Side-chain swaps in a nanobody designed against Clostridium YdeA

The starting design was a 119-residue nanobody (VHH), modelled against the putative protease YdeA from Clostridium, with its binding loops (CDRs) and framework both meeting the target. All structures and binding changes described here were computed, not measured.

Target sequence: MKKEILVFIFDGYADWESAYICSELNGAETDYIVKTISIDKEPKVSMGGFRIIPDYSVIDHPKNFEMLLLIGGYAWSEQKNNAIKPVVEHAVQNHIHSSSNL

Starting design: QVQLVESGGGLVQAGGSLRLSCTASGRTLDDYNVAWFRQAPGKEREFLATVYKEEDEIYYMDSVKGRFTISRDKGKNTVYLQMDSLKPEDTAVYYCTAVNSKTSTREYWGQGTQVTVSS

In silico complex, binder last:
């Protein structure tokens, strides 16, 4: 079973902040798989124009994940940051690593 | 399939209270994480609170913490949102949603119920 790395995405997220690490982790030869999470499961459009359907919503986050990656972007707001708080608080309580500004 | 129906919305004066209901048919909500969102005209949809299926863990966003209470009534297959100390800025259409994390089931949404808080 591969260990899940969650990337928080939202409309206007910065593709480059996660792109390198995601491509390194999400390979056939790793123990990891990259999954996306957002406030809901509606498609999100990156700064680069990619439409991504989140794998999880914040109300449906997995309990067992290896890491949470928080990224920035043009449309970044405290409202969107606050929406990930349930997942961040779960990660803290369970000693799961959370990282920002990759 | 899960069908969700919100009810209990209406017009209320500032400082007043309302209790919203989200009732499911087709399947029990016991196996779902259930959340409330709202959307005011011209604004993005806002997450408010959730009750998780595991041990009925509850989370509130800071904007509603202390004023709103989410709860689950398994006997009625219903999730409630008790809204106290209502403010005009709480005026919105309120939606409930249900999702099961283990099945990767798409989110189910109700049609919404209007809440209007007058000054």
């Amino acid at each position: 079973m591969k260990k899940e790395i969650l990337v928080f995405i939202f409309d206007g997220y910065a593709d480059w902040e996660s792109a390198y690490i995601c491509s390194e982790l999400n390979g056939a030869e790793t123990d990891y798989i990259v999954k996306t999470i957002s406030i809901d499961k509606e498609p999100k459009v990156s700064m680069g124009g990619f439409r991504i359907i989140p794998d999880y919503s914040v109300i449906d986050h997995p309990k067992n994940f290896e890491m949470l990656l928080l990224i920035g972007g043009y449309a970044w707001s405290e409202q969107k940051n606050n929406a990930i708080k349930p997942v961040v608080e779960h990660a803290v309580q369970n000693h799961i690593h959370s990282s920002s500004n990759l | 399939q899960v069908q969700l129906v919100e009810s209990g919305g209406g017009l209320v004066q500032a400082g007043g209270s309302l209790r919203l209901s989200c009732t499911a048919s087709g399947r029990t909500l016991d196996d779902y994480n259930v959340a409330w969102f709202r959307q005011a005209p011209g604004k993005e949809r806002e997450f408010l609170a959730t009750v998780y299926k595991e041990e009925d863990e509850i989370y509130y966003m800071d904007s509603v913490k202390g004023r709103f209470t989410i709860s689950r009534d398994k006997g009625k297959n219903t999730v409630y949102l008790q809204m106290d100390s209502l403010k005009p800025e709480d005026t919105a259409v309120y939606y409930c949603t249900a999702v099961n994390s283990k099945t990767s089931t798409r989110e189910y949404w109700g049609q919404g119920t209007q809440v209007t808080v007058s000054s």

Numbering runs sequentially along each chain, without an antibody scheme, and residues are the binder's unless assigned to the target. Ala35, Phe47, Tyr52 and Val99 surrounded Ile59 in a target loop, and Asn33 hydrogen-bonded to that isoleucine's backbone. CDR3 reached the target's Asp40, Lys41 and Asp60, and Phe37 met the target's Ile39. Phe47, Tyr59 and Met61 lay along a target helix carrying Asn82, Pro86 and Glu89. Arg45, Glu57 and Asp62 formed salt bridges with the target's Asp40, Lys63 and Lys85, respectively.

1. The first candidate combined Ala35Met in CDR1 with Ser104Thr in CDR3. Ala35 had rested against the target's Ile59, and Ser104 had grazed the target's Lys41. The predicted effect was strongly negative, and the binder could not be placed reliably. Methionine may have been too long for the space beside the isoleucine, but the swaps were not separated.

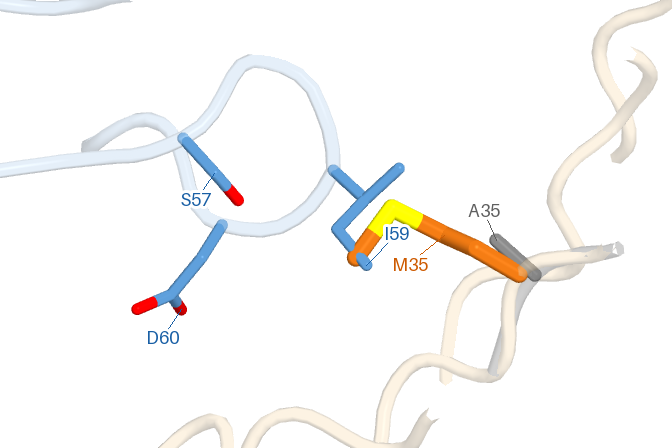
Ala35Met overlaid on the earlier pose near target Ser57, Ile59 and Asp60, with the old side chain gray, the new one orange and target residues blue. The close-ups each come from a single predicted structure, whose polar contacts are dashed; the discussion ignores those that don't recur across predictions.

2. Tyr59Leu replaced a CDR2 ring lying against the target's Pro86 and Glu89, while Thr97Ile changed a CDR3 residue at the edge of the target's Ile59. This candidate was expected to be a weaker binder, and its position was uncertain. Losing the flat ring or enlarging residue 97 could each have disturbed the fit.

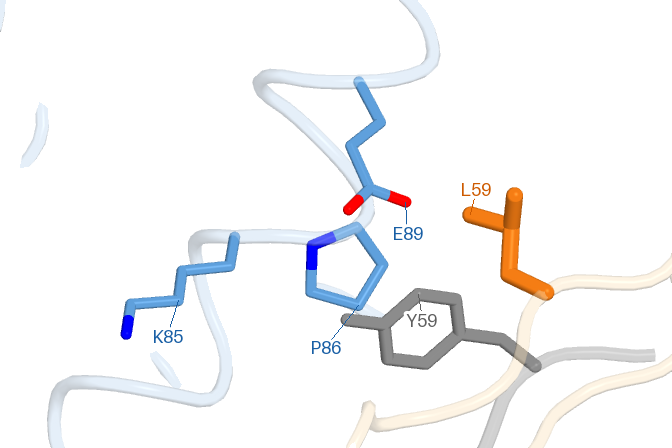
Tyr59Leu with target Lys85, Pro86 and Glu89.

3. Ser104Arg put a long, positive side chain where serine had only brushed the target's Lys41. The predicted effect was negative. No dependable arrangement of the complex emerged, so contacts could not explain the result.

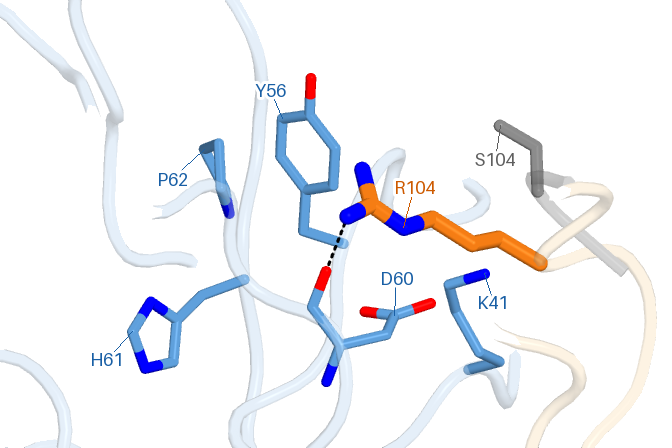
Ser104Arg with target Lys41, Tyr56, Asp60 and His61.

4. Val99Arg exchanged a compact CDR3 residue that touched the target's Ile59 and Asp60. A much weaker binder was expected, with no well-defined placement. Although arginine can pair with aspartate, its bulk and charge probably suited the neighbouring hydrophobic surface poorly.

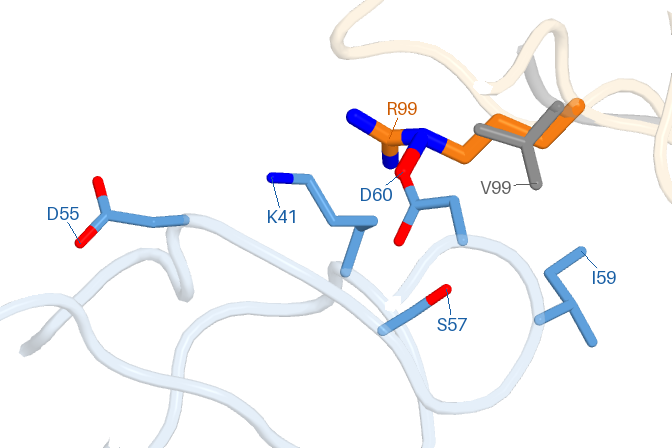
Val99Arg with target Lys41, Ser57, Ile59 and Asp60.

5. In CDR2, Glu57Trp replaced the salt-bridge partner of the target's Lys63. The swap had a negative predicted effect and left the binding geometry unresolved. A bulky, neutral ring presumably could not make up for the lost charge pair.

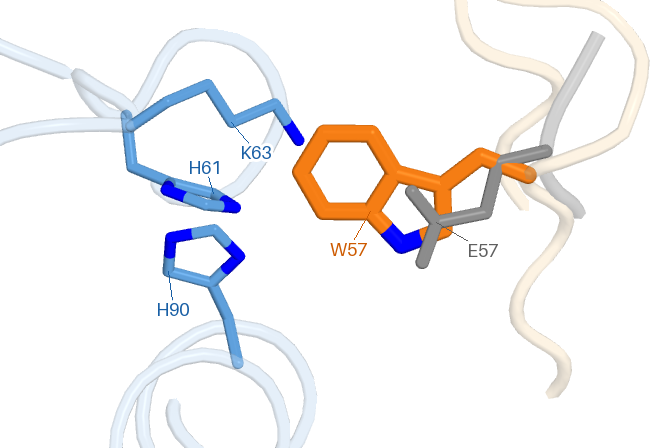
Glu57Trp overlaid on the earlier pose near target His61, Lys63 and His90.

6. Glu107Gln changed a CDR3 residue that lay against the target's Asp40 and Lys41 and hydrogen-bonded to that lysine's backbone. The candidate was expected to be a stronger binder and became the best design so far. Glutamine kept the same contacts. The likely benefit was removing a negative charge beside the target's aspartate while preserving shape and hydrogen bonding.

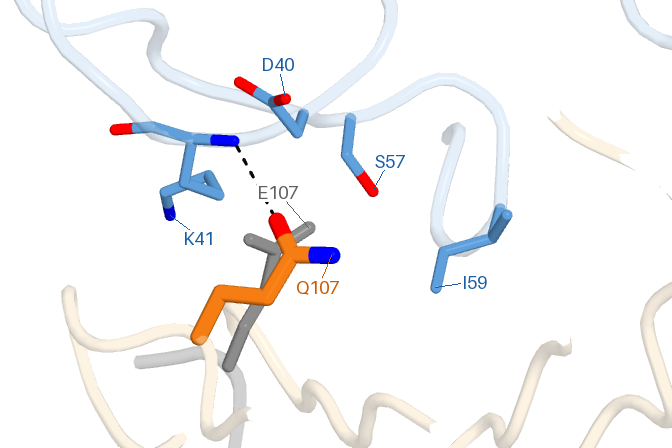
Glu107Gln with target Asp40, Lys41, Ser57 and Ile59.

7. In the design carrying Gln107, Ser101 of CDR3 hydrogen-bonded to the target's Lys41 and Asp60, and Ser101Ala removed its hydroxyl. Predicted binding was essentially unchanged, and the swap was not kept. Alanine made no consistent contact, but Val99 now touched the target's Lys41 and Ser104 hydrogen-bonded to the target's Asp60, which may have compensated.

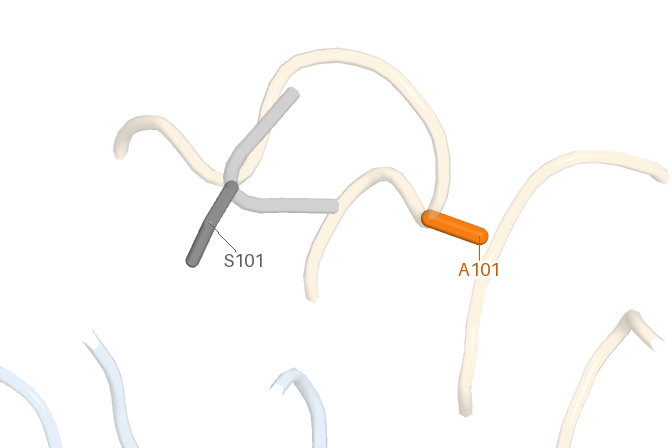
Ser101Ala with the old binder overlaid on the new pose and no target residue near enough to draw.

8. Thr105Glu added a negative charge at a CDR3 position in marginal contact with the target's Lys41. The predicted effect was neutral, so threonine stayed. Glutamate remained peripheral and formed no salt bridge, while Asn33 lost its hydrogen bond to the backbone of the target's Ile59. Mere proximity to a lysine was apparently not enough.

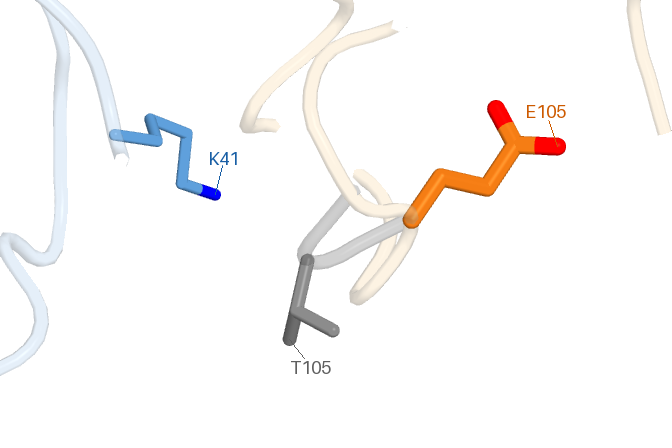
Thr105Glu with target Lys41.

9. Ser101Asp placed an acid where serine had hydrogen-bonded to the target's Lys41 and Asp60. The candidate was expected to bind about as well as the best design so far and was set aside. Aspartate touched the target's Asp60 without those bonds, and Val99 gained contact with the target's Lys41. As with alanine, the serine's bonds appeared dispensable.

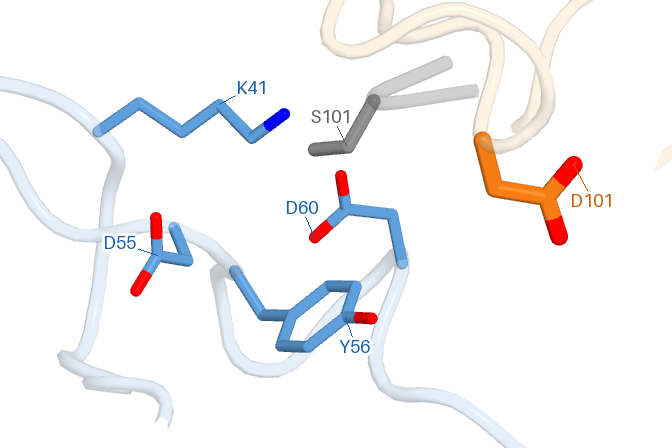
Ser101Asp with target Lys41, Asp55, Tyr56 and Asp60.

10. Ser101Arg was paired with Gln107Glu. The serine had bonded to the target's Lys41 and Asp60, and the glutamine had met the target's Asp40 and Lys41. Together they had a strongly negative predicted effect, and no trustworthy complex was obtained. Restoring glutamate undid an earlier gain, and arginine may have added crowding, though its share was unknown.

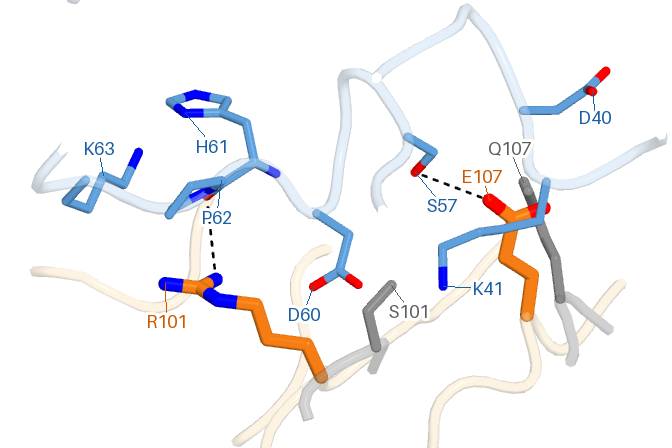
Ser101Arg and Gln107Glu with target Asp40, Lys41, Asp60 and Lys63.

11. Thr97Val substituted a methyl group for the hydroxyl of a residue just within reach of the target's Ile59. A weaker binder was expected. Valine made fuller contact with the isoleucine, and Met61 gained contact with the target's Pro86, so the contacts did not account for the decline. The hydroxyl may have served the nanobody's own structure.

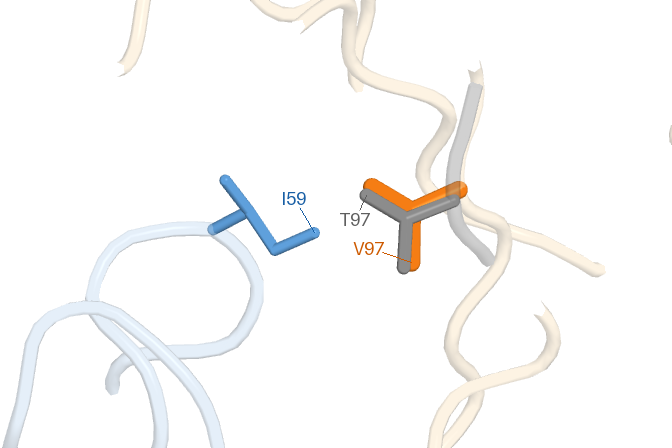
Thr97Val with target Ile59.

12. Asn100Gln lengthened a CDR3 amide that had skimmed the target's Asp60. Predicted binding hardly moved, and asparagine was retained. Glutamine had no persistent target contact, suggesting that this side chain contributed little to the interface.

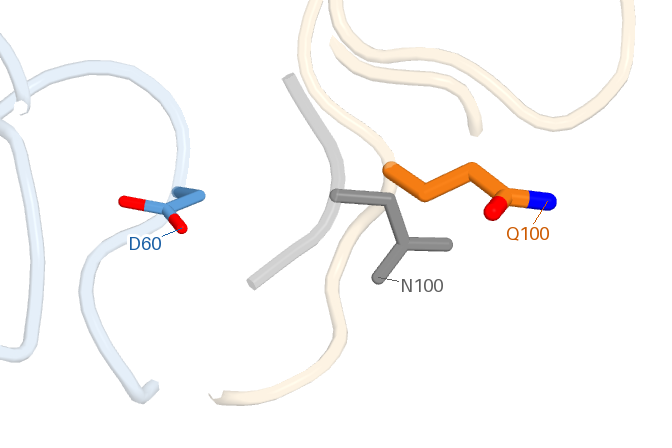
Asn100Gln with target Asp60.

13. Thr105Asp introduced a short acid at the position that lightly touched the target's Lys41. The predicted effect was positive, making this the best design so far. Aspartate itself stayed peripheral, but Met61 reached the target's Pro86, Val99 met the target's Lys41, and Ser104 hydrogen-bonded to the target's Asp60. Since glutamate had been neutral, charge alone was an unlikely cause; the shorter side chain may have favored a useful loop shape.

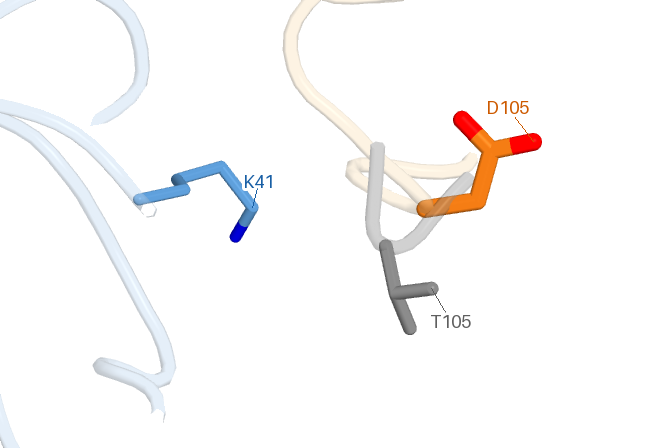
Thr105Asp with target Lys41.

14. With Asp105 in place, Gln107His put a ring where glutamine had touched the target's Asp40 and Lys41 and bonded to that lysine's backbone. This candidate was expected to be a weaker binder. Histidine kept those contacts, reached the target's Ile59 and hydrogen-bonded to the target's Ser57, while Asn33 and Ser101 gained bonds to the target's Asp60. However, Phe47 left the target's Ile39 and Val58, and Tyr52 lost its bond to that valine's backbone. The ring may have shifted the binder, but these mixed changes gave no clear explanation.

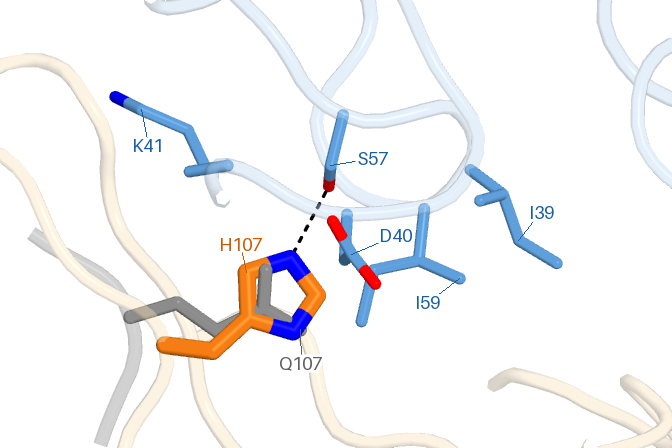
Gln107His with target Asp40, Lys41, Ser57 and Ile59.

15. Asn33Ser in CDR1 was combined with Ser104Arg. Asn33 had hydrogen-bonded to the backbone of the target's Ile59, and Ser104 to the target's Lys41 and Asp60. The pair had a positive predicted effect and gave the new best design so far. Ser33 hydrogen-bonded to the target's Asp60, and Arg104 formed a salt bridge with it, lay against the target's Tyr56 and kept the backbone bond to the target's Lys41. Phe37, Glu44 and Phe47 gained contacts with the target's Ile59, Lys80 and Ala83, respectively. The contacts lost in candidate 14 disappeared here too, so they were evidently not essential. Because Ser104Arg alone had been unfavorable in the starting design, any benefit from it probably depended on Ser33, Asp105 or Gln107.

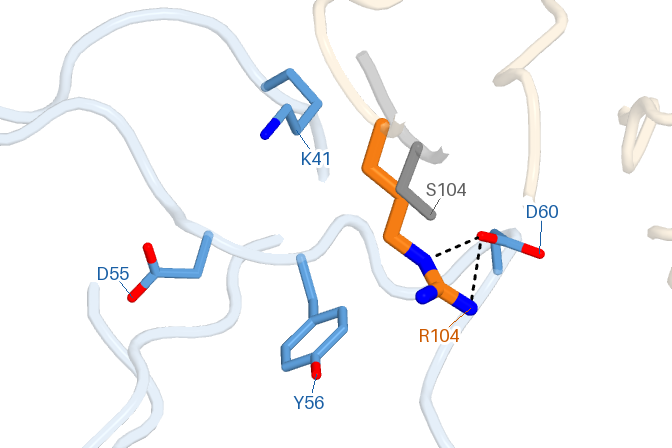
Ser104Arg with target Lys41, Asp55, Tyr56 and Asp60.

16. Ala35Leu enlarged the alanine against the target's Ile59, and Tyr59Phe removed the hydroxyl from a ring that touched the target's Pro86 and hydrogen-bonded to the target's Glu89. The candidate was expected to be a far weaker binder and could not be positioned with confidence. Crowding at residue 35 would fit candidate 1, but the missing hydrogen bond could also have mattered.

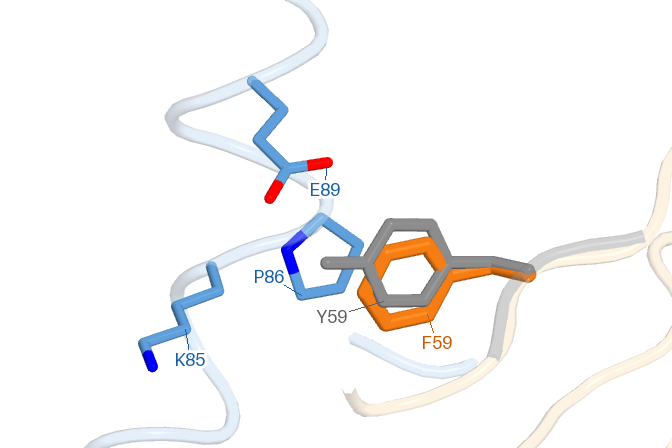
Tyr59Phe overlaid on the earlier pose near target Lys85, Pro86 and Glu89.

17. Tyr52Gly in CDR2 accompanied Ala98Met in CDR3. The tyrosine had spanned the target's Ile59, Asp60, His61 and Lys63, hydrogen-bonding to the histidine, whereas the alanine had scarcely reached the target's Ile59. The predicted effect was strongly negative. Neither new residue held a lasting contact. Ser33, Lys53 and Val99 found new interactions, but Thr50 lost its bond to the target's Ile59 backbone, Glu57 its salt bridge, and Val99 its contact with the target's Asp60. Removing the broad ring was a plausible cause, although methionine may have contributed.

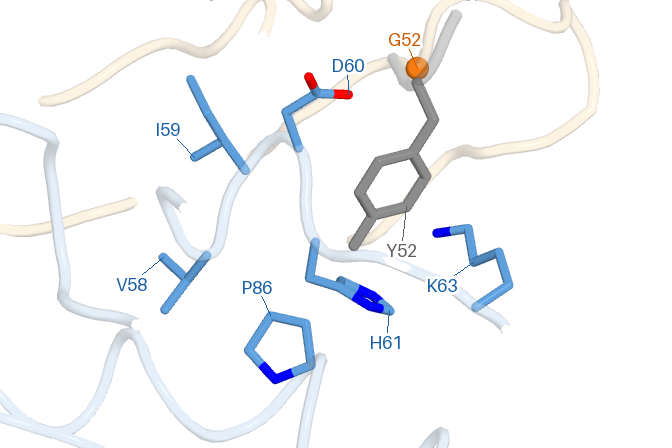
Tyr52Gly with target Ile59, Asp60, His61 and Lys63.

18. Tyr52Pro replaced the same ring over the target's Ile59 to Lys63 stretch, and Thr97Ser trimmed the residue bordering the target's Ile59. The outcome was a weaker expected binder. Proline had no stable target contact and serine remained marginal. Glu57 gained packing against the target's Lys63 and Trp109 a hydrogen bond to the target's Glu42, but these apparently did not offset the changes. The tyrosine again seemed useful, though its loss was not tested alone.

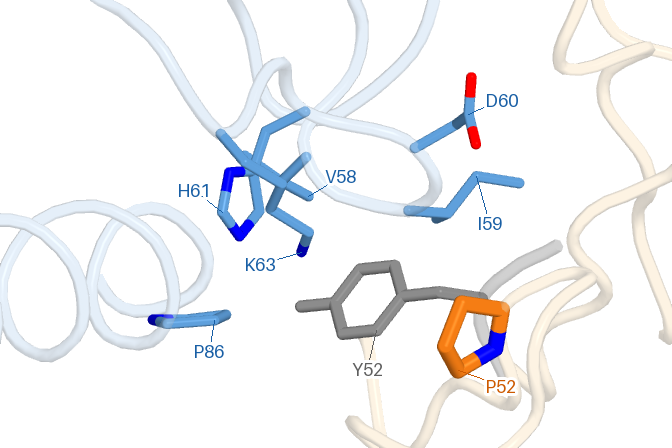
Tyr52Pro with target Ile59, Asp60, His61 and Lys63.

The best design overall was candidate 15, carrying Asn33Ser, Ser104Arg, Thr105Asp and Glu107Gln. It was expected to be a much stronger binder than the starting design, with moderate confidence in the modelled interface.

Final design: QVQLVESGGGLVQAGGSLRLSCTASGRTLDDYSVAWFRQAPGKEREFLATVYKEEDEIYYMDSVKGRFTISRDKGKNTVYLQMDSLKPEDTAVYYCTAVNSKTRDRQYWGQGTQVTVSS

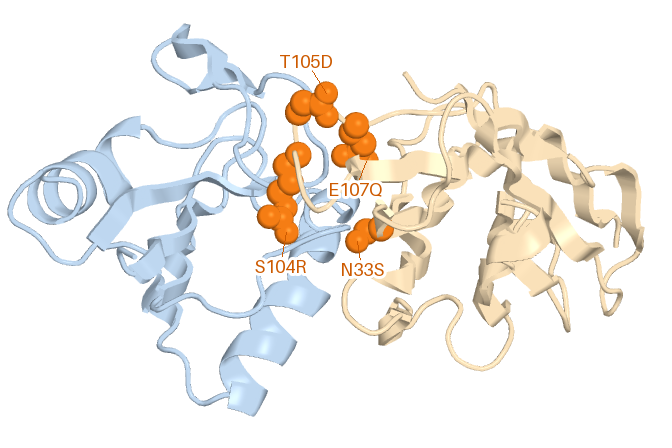
The final complex, with the target pale blue, the binder pale orange and side chains that differ from the start as orange spheres.

The predictions favored a close, mostly hydrophobic enclosure of the target's Ile59, built from small Ala35, compact Val99 and aromatic Phe37, Phe47 and Tyr52, with Thr50 bonding to its backbone. Around this core they favored polar partners: Ser33 and Arg104, introduced together, for the target's Asp60; acidic Glu57 for the target's Lys63; and neutral Gln107 beside the target's Asp40 and Lys41. Tyr59 supplied a ring and a hydroxyl for the target's helical Pro86 and Glu89. A short acid was preferred at position 105, probably for indirect reasons, while positions 100 and 101 tolerated modest changes.

The predictions argued against arginine at 99, tryptophan at 57, valine at 97, and glutamate or histidine at 107. Enlarging Ala35 and replacing Tyr52 or Tyr59 also looked unfavorable, though only in paired swaps. Extra contacts did not by themselves improve predicted binding, and a long charged residue such as Arg104 appeared to suit this target only with the right neighbours.